Nanobody swaps against a DUF4440 domain-containing protein from Vulcanimicrobium alpinum

The surface that this nanobody covered on its target, a DUF4440 domain-containing protein from Vulcanimicrobium alpinum, had two parts. One was a short loop and the helix ends on either side of it. The other, further along the chain, ran from a helical segment into a strand. Both mixed charged and nonpolar side chains. All structures described here were modeled, so every effect on binding is a prediction and not a measurement.

Target sequence: MTTADAEHVEATVRALYAAFLEGDRARADALIADGFTFTSPYDDRIDRAAYFERCFPHGDRFKVFEIERVAVVRDDAFVSYRAALVDATTFSNADFVEVRGGRIQSAQVYFGASYRKGRFVPLPGT

Starting nanobody: QVQLVESGGGLVQAGGSLRLSCAASGYIDDVFRIGWFRQAPGKEREGVAAMWLSDDYTLYADSVKGRFTISRDKGKNTVYLQMDSLKPEDTATYYCAARTRKDYVIGAYQWGQGTQVTVSS

Co-folded model of the target and the binder:
């Protein structure tokens, strides 16, 4: 893995988060592979169409989304971020993202705890 | 903050056309999406058309697809809504709205004051 290759993986991954937060479906569609799968506590390896129907619209709920780290290992990335929703819920998550040929093949979200006013609350969207 | 001023509304016969304008000023560099909403009396405000400024991607409500076109003049910081084949049910107050993102902070919608469109039979 060259430094230029790692920078390209990171840029691709960061671009997907930007498209999600902005609701830019055309940009997100261009960044993900035809066989894209998405996994979270709510969704078990859902396909591209289901991702755009069930998950992508939730980007409108974010007030703050701060990527803390992107760690690239070969063609994959681990991403940690902190977020705040418009309803004042805050949380930290980690994602594992696979990239092949400049496109995102899969994303898996690991939920951290959610808080409101310093108190633990159930996960967002539950 | 972003200031939005709509113009171009008015009274038009069914089947006619209007072009609405939305002039944006202020802190416009952070606007990632701008669009048009409408609200008829007694109804909820609904999205009509939107444009993402980084790639000019557009999205339309099903009720206006093929009749309305959103476009922009980047040099004048102005977004347009060309409305063709107007119907009485298009009668509403039309609002321009913008959203911003700066670094990791996503802004709420910034709204114009609205412009009235009335379509007569």
């Amino acid at each position: 893995m060259t430094t230029a290759d790692a920078e390209h993986v990171e840029a691709t991954v960061r671009a997907l988060y930007a498209a999600f937060l902005e609701g830019d479906r055309a940009r997100a569609d261009a960044l993900i592979a035809d066989g894209f799968t998405f996994t979270s506590p709510y969704d078990d390896r859902i396909d591209r169409a289901a991702y755009f129907e069930r998950c992508f619209p939730h980007g409108d709920r974010f007030k703050v989304f701060e990527i803390e780290r992107v760690a690239v290992v070969r063609d994959d990335a681990f991403v940690s971020y902190r977020a705040a929703l418009v309803d004042a819920t805050t949380f930290s998550n980690a994602d594992f993202v696979e990239v092949r040929g400049g496109r995102i093949q899969s994303a898996q979200v690991y939920f951290g705890a959610s808080y409101r006013k310093g108190r633990f609350v159930p996960l967002p969207g539950t | 903050q972003v200031q939005l001023v709509e113009s171009g509304g008015g009274l038009v016969q069914a089947g006619g056309s209007l072009r609405l304008s939305c002039a944006a000023s202020g802190y416009i560099d952070d606007v990632f999406r701008i669009g048009w909403f409408r609200q008829a009396p007694g109804k909820e405000r609904e999205g009509v058309a939107a444009m993402w400024l980084s790639d000019d991607y557009t999205l339309y409500a099903d009720s206006v697809k093929g009749r309305f076109t959103i476009s922009r003049d980047k040099g004048k910081n102005t977004v347009y809504l060309q409305m063709d084949s107007l119907k009485p049910e298009d009668t509403a107050t039309y609002y321009c709205a913008a959203r911003t993102r700066k670094d990791y902070v996503i802004g709420a919608y910034q709204w114009g004051q609205g412009t009235q469109v009335t379509v007569s039979s």

Residues are numbered sequentially along each chain, not by an antibody scheme. In the starting model, the nanobody's Phe32, Arg33, Trp52 and Arg101 gathered around target Glu22. CDR2 lay along target residues 22 to 26, while CDR3 reached target Asp60 and followed the strand from Lys63 to Glu66. Each swap was made in the running best nanobody, initially the starting design, and judged against it.

Round 1 tried Arg99→Pro in CDR3, and predicted affinity fell sharply. The arginine had formed a salt bridge with target Asp60, whereas the variant could not be placed on the target with confidence. Proline both removes the charge and restricts the backbone, so either effect could have been responsible.

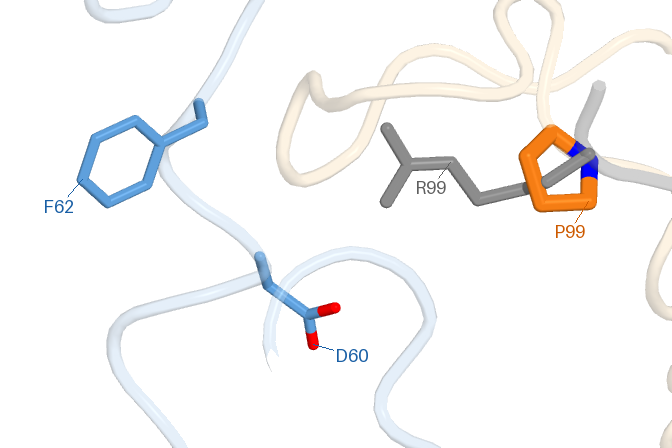
Arg99→Pro overlaid on the earlier pose near target Asp60 and Phe62, with the old side chain in gray, the new one in orange and target residues in blue. Here and below, any dashes link polar atoms that lie close in one sampled model; only those that persist from model to model count as bonds in the text.

In round 2, Tyr57→Leu in CDR2 gave a much poorer predicted binder. The tyrosine had rested against target Arg25 and Ala26 at the start of a helix, and with leucine no reliable binding mode emerged. A broad, flat ring may cover that surface in a way that a shorter, branched side chain cannot.

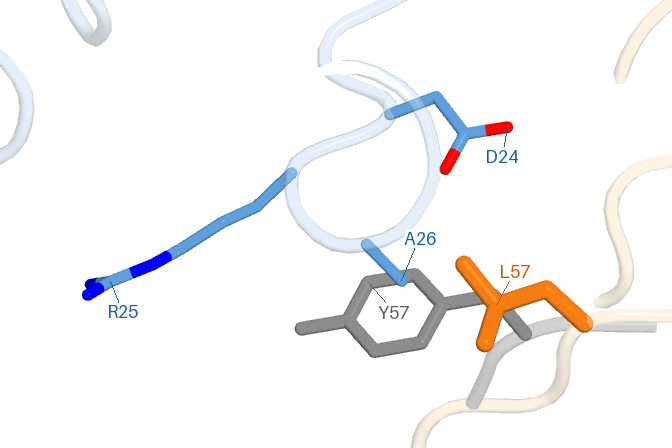
Tyr57→Leu beside target Asp24, Arg25 and Ala26.

Val105→Arg in CDR3, the swap in round 3, lowered predicted affinity steeply. The valine had only grazed target Lys63, yet replacing it left the whole complex uncertain. So slight a contact does not explain the result, although a long, positive side chain next to that lysine could have repelled it or disturbed the binder's loop.

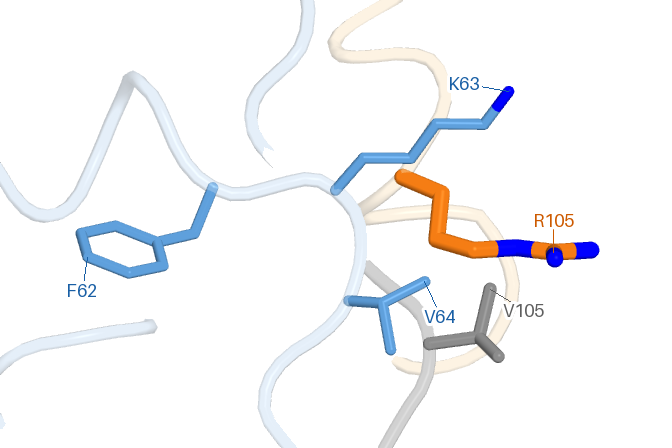
Val105→Arg on the earlier pose, with target Phe62, Lys63 and Val64.

Round 4 made the CDR3 swap Tyr104→Asn, and predicted affinity rose. The tyrosine had lain against target Val64 and Glu66 while its backbone hydrogen-bonded to the backbone of target Phe65. Asparagine kept that bond and sat against Phe65 and Glu66. The ring was evidently dispensable, and a smaller polar residue may have let the two backbones pair more comfortably. Asn104 became part of the running best.

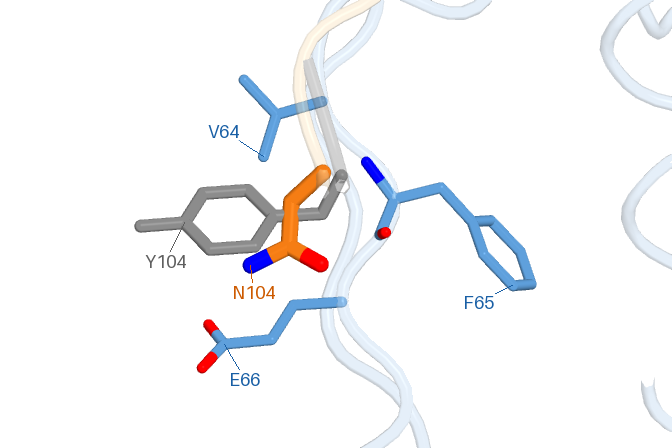
Tyr104→Asn alongside target Val64, Phe65 and Glu66.

With Ile106→Val in round 5, the nanobody became a far poorer predicted binder. This CDR3 isoleucine had nestled against target Phe62, Lys63 and Val64, sharing a main-chain hydrogen bond with Lys63. Valine is just one carbon smaller, but the variant had no dependable placement. The missing carbon may have mattered to the fit, though the size of the loss was hard to account for.

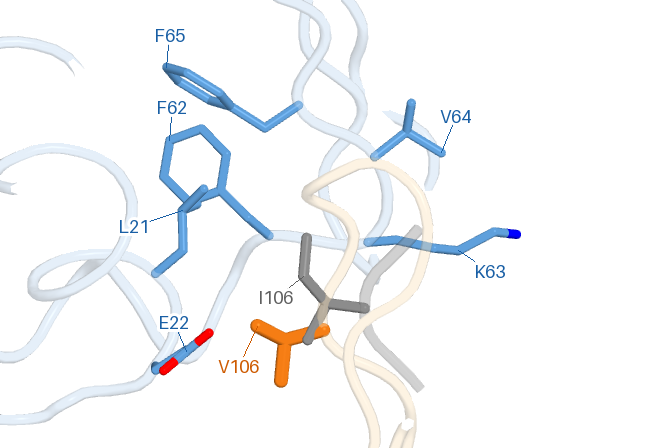
Ile106→Val on the earlier pose, among target Leu21, Glu22 and Phe62 to Phe65.

Round 6 brought Asp55→Asn in CDR2 and a better predicted binder. The aspartate had sat close to Asp24 in the target's short loop, putting two negative charges together. Asparagine, nearly the same shape but neutral and able to donate a hydrogen bond, formed one with Asp24. A likely repulsion had thus become an attraction, and Asn55 was carried forward with Asn104.

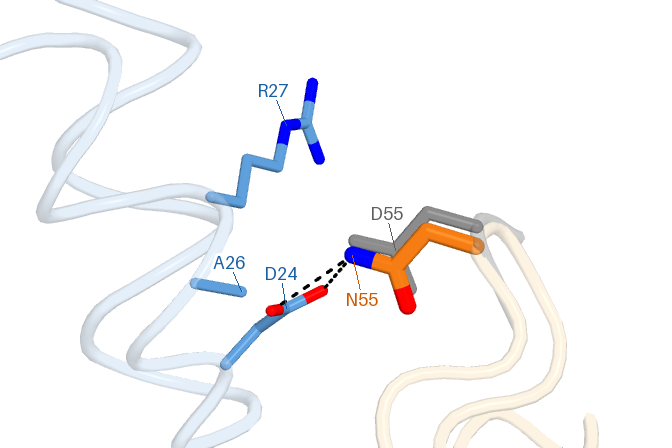
Asp55→Asn near target Asp24, Ala26 and Arg27.

Ser54→Phe, next door in CDR2, raised predicted affinity in round 7. Where serine had merely brushed target Asp24, phenylalanine leaned on target Arg27. Aromatic rings suit arginine's flat, charged tip and its hydrocarbon stem, which may explain the gain. Elsewhere, the binder's Arg101 picked up a contact with target Leu21. Phe54 joined the two asparagines in the running best.

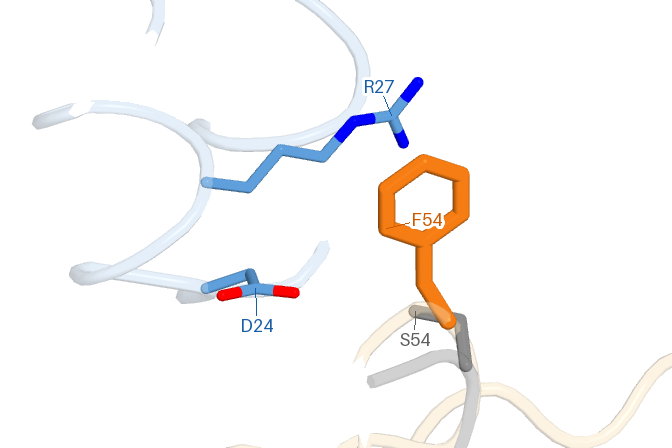
Ser54→Phe with target Asp24 and Arg27.

In round 8 the same position underwent Phe54→Gly, and predicted affinity fell. Glycine made no lasting contact with the target, so the packing against Arg27 disappeared, as did the contact between binder Arg101 and target Leu21. Both gains of the previous round had been undone, which supported the idea that the ring also helped seat other parts of the binder. Phe54 stayed.

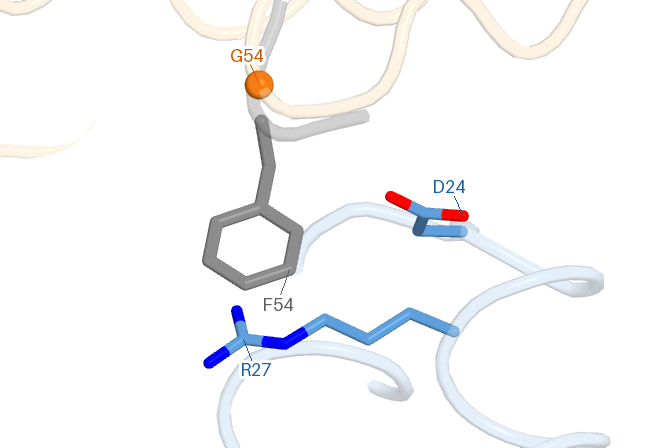
Phe54→Gly with target Asp24 and Arg27.

Round 9 introduced Phe32→Arg in CDR1, producing a much poorer predicted binder. The phenylalanine had pressed against target Glu22. Arginine could in principle pair with that glutamate, but no convincing complex formed in the model. With the binder's Arg33 and Arg101 already at Glu22, another arginine may have crowded the area with positive charge while giving up useful packing.

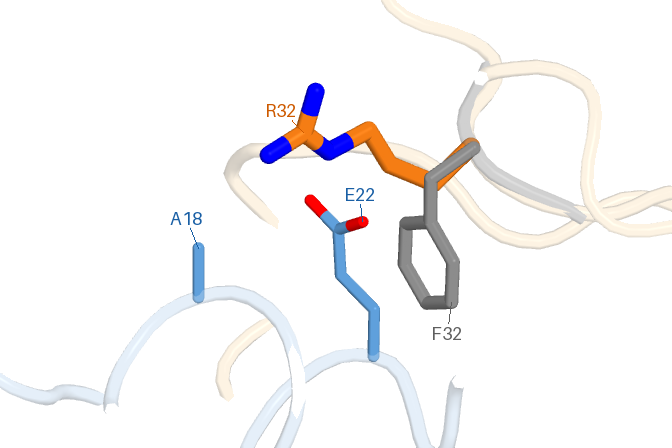
Phe32→Arg on the earlier pose, near target Ala18 and Glu22.

After Asn104→Asp in round 10, predicted affinity dropped a long way. Asparagine had held the backbone bond to target Phe65 and touched Glu66, while the aspartate variant found no clear position. The two side chains are almost identical in size, so repulsion from Glu66 was the likeliest cause. This resembled round 6 in reverse, with an amide again faring better than an acid beside an acidic target residue.

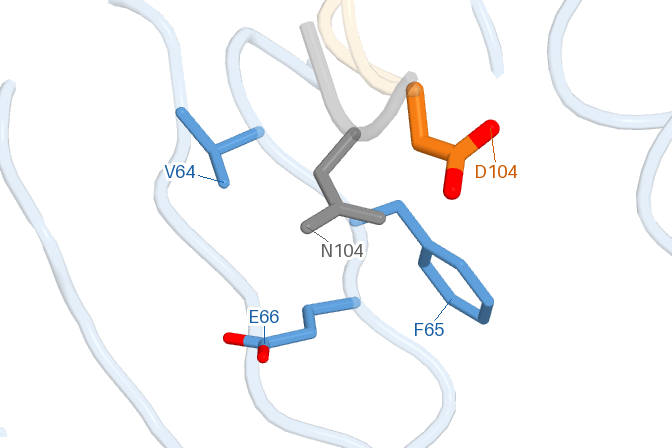
Asn104→Asp on the earlier pose, alongside target Val64, Phe65 and Glu66.

Round 11 tested Asn55→Met, and the result was a far poorer predicted binder. Methionine cannot donate the side-chain hydrogen bond that asparagine could offer target Asp24, and the variant's docking was uncertain. Being neutral was apparently not enough at this position, which seemed to call for a short, polar side chain as well.

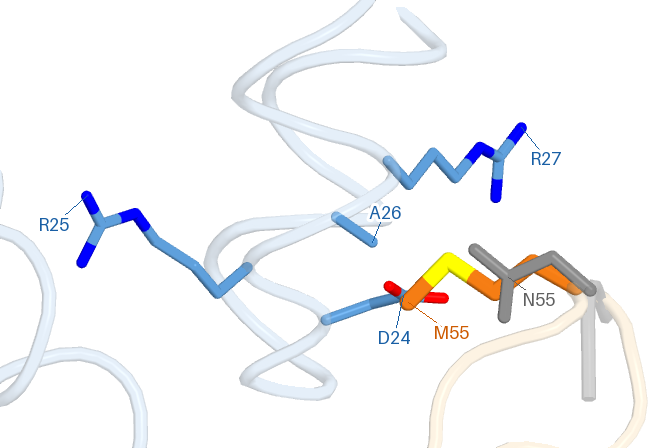
Asn55→Met on the earlier pose, beside target Asp24 to Arg27.

Ile106→Phe in round 12 caused a large fall in predicted affinity. The backbone bond to target Lys63 survived, but the ring lay against target Leu21 in place of Phe62, Lys63 and Val64. Further away, binder Tyr57 lost touch with target Arg25, and binder Arg101 with target Ala18 and Leu21. The bulkier residue may have shifted the nanobody enough to loosen those contacts.

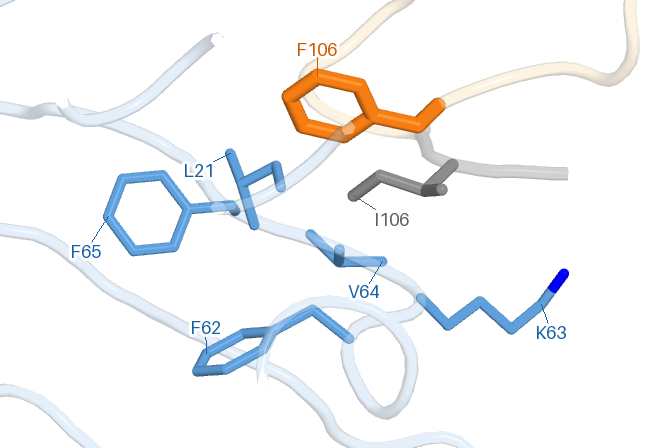
Ile106→Phe among target Leu21 and Phe62 to Phe65.

Round 13, Ile106→Tyr, left predicted affinity about level. Like phenylalanine, tyrosine kept the backbone bond to target Lys63 and moved its packing to Leu21. Binder Arg101 stopped packing against target Ala18, Leu21 and Glu22, while binder Trp52 gained packing against Glu22. These contacts did not explain why tyrosine fared so much better than phenylalanine, from which it differs only by a hydroxyl. The running best kept Ile106.

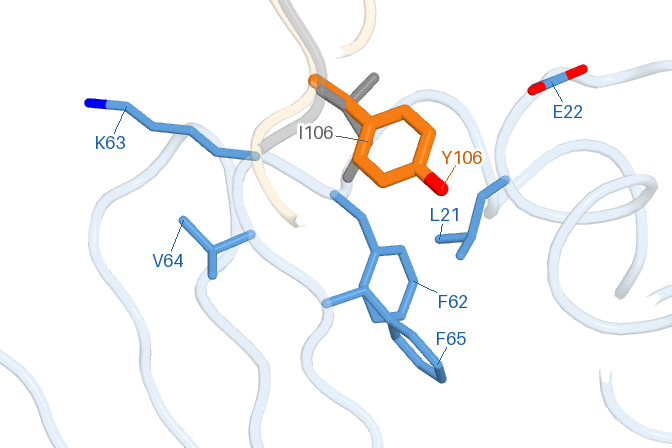
Ile106→Tyr among target Leu21, Glu22 and Phe62 to Phe65.

In round 14, Arg101→Lys in CDR3 made a poorer predicted binder. Arginine had stretched across target Ala18, Leu21 and Glu22 and formed a salt bridge with the glutamate. Lysine preserved the bridge and the packing at Glu22 but missed the other two residues. This suggested that arginine's reach and broad end contributed along the helix, beyond what its charge supplied.

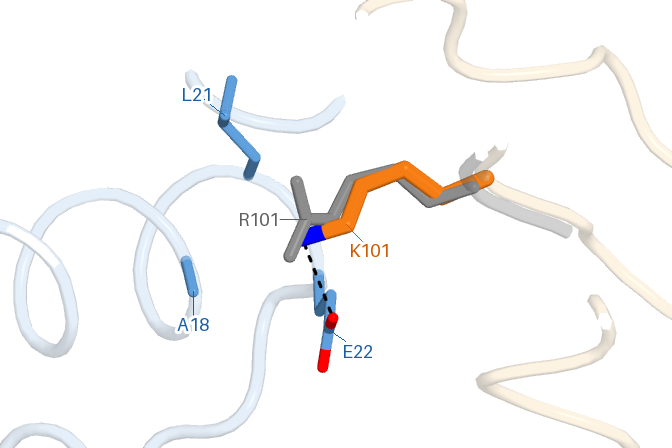
Arg101→Lys against target Ala18, Leu21 and Glu22.

Phe32→Gly followed in round 15, and predicted affinity fell heavily. No side chain remained to lie against target Glu22, and the model gave no trustworthy arrangement of the two proteins. Glycine may also have made CDR1 more flexible. Together with the arginine variant, this pointed to a role for the ring itself.

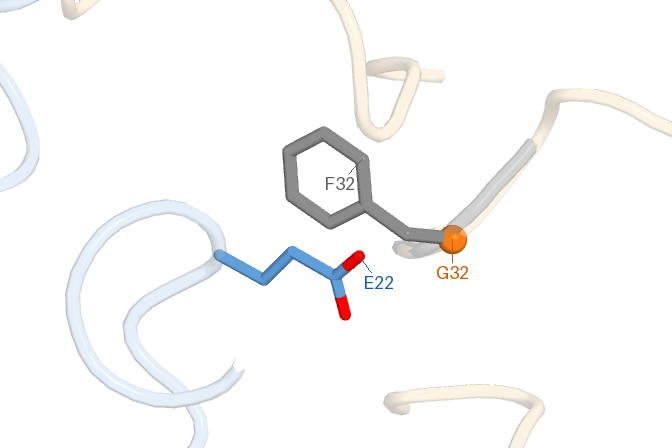
Phe32→Gly on the earlier pose, next to target Glu22.

Round 16 made the swap Arg99→Gly, which yielded a much poorer predicted binder. The side chain that had bridged to target Asp60 was gone, and the binding mode became unclear. Rigid proline and flexible glycine had now fared alike, so loss of the arginine and its salt bridge was the simplest shared explanation, although either could also have changed the shape of CDR3.

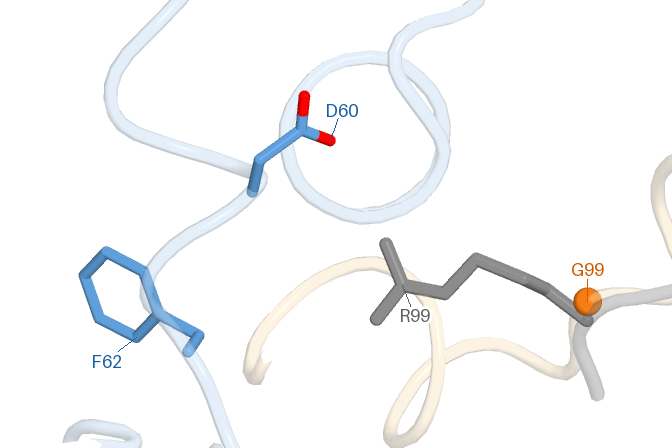
Arg99→Gly on the earlier pose, near target Asp60 and Phe62.

With Arg101→Phe in round 17, predicted affinity fell far below that of the running best. Phenylalanine offered bulk for the surface at target Ala18 and Leu21 but no charge for Glu22, and the variant could not be positioned reliably. Since lysine had kept the salt bridge and cost less, positive charge appeared to be central to this position.

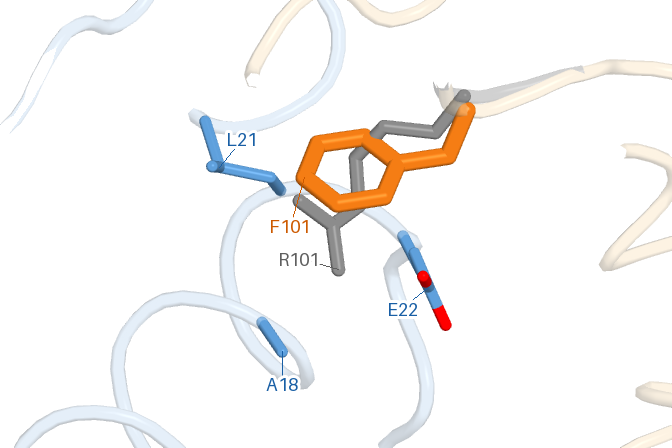
Arg101→Phe on the earlier pose, with target Ala18, Leu21 and Glu22.

Round 18 tried Ile106→Asp, a far poorer predicted binder. Isoleucine's packing along target Phe62, Lys63 and Val64 gave way to an ill-defined complex. A short, charged side chain is costly to take out of water beside nonpolar residues, and any attraction to Lys63 apparently did not compensate.

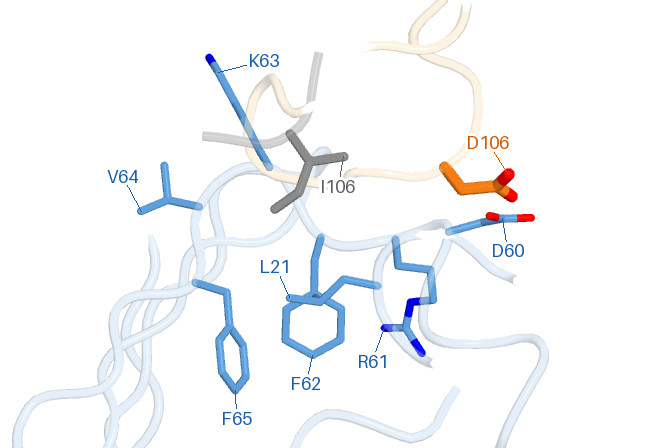
Ile106→Asp on the earlier pose, among target Leu21 and Asp60 to Phe65.

The best design overall was the one reached in round 7, Ser54→Phe + Asp55→Asn + Tyr104→Asn. It was a far better predicted binder than the starting nanobody, and its interface was modeled with confidence.

Final nanobody: QVQLVESGGGLVQAGGSLRLSCAASGYIDDVFRIGWFRQAPGKEREGVAAMWLFNDYTLYADSVKGRFTISRDKGKNTVYLQMDSLKPEDTATYYCAARTRKDNVIGAYQWGQGTQVTVSS

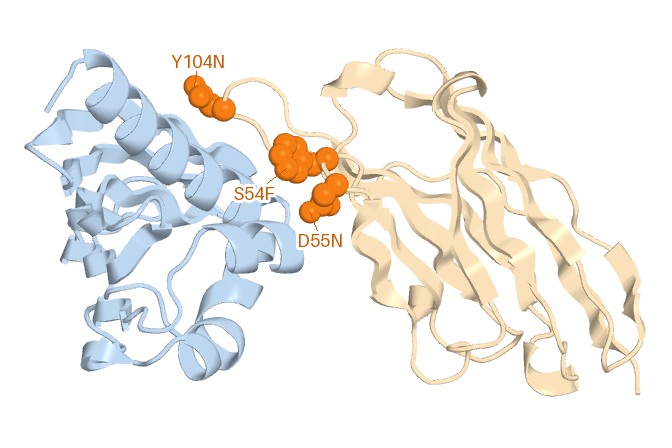
The whole final complex, with the target in pale blue, the binder in pale orange and the side chains that differ from the start as orange spheres.

Taken together, the predictions favored a binder that met target Glu22 and Asp60 with arginines. Binder Arg99 paired with Asp60, and Arg101 paired with Glu22 while covering more of the helix than lysine did. Binder Arg33 and Trp52 hydrogen-bonded to the backbone of Glu22, and Arg33 also bridged to Asp60, though neither position was varied. Aromatic rings were preferred at binder positions 32, 54 and 57, lying respectively on target Glu22, on Arg27, and on Arg25 and Ala26. Small neutral amides did best at binder position 55, facing target Asp24, and at 104, beside Glu66. Along the target strand, binder residues 104 and 106 paired backbone to backbone with Phe65 and Lys63, and among the replacements tried at 106 only tyrosine matched isoleucine.

The predictions argued against acidic side chains at binder positions 55, 104 and 106, added arginines at 32 and 105, methionine at 55, and valine or phenylalanine at 106. They also disfavored giving up the rings at 32, 54 and 57 or the arginines at 99 and 101, even for a substitute as similar as lysine at 101.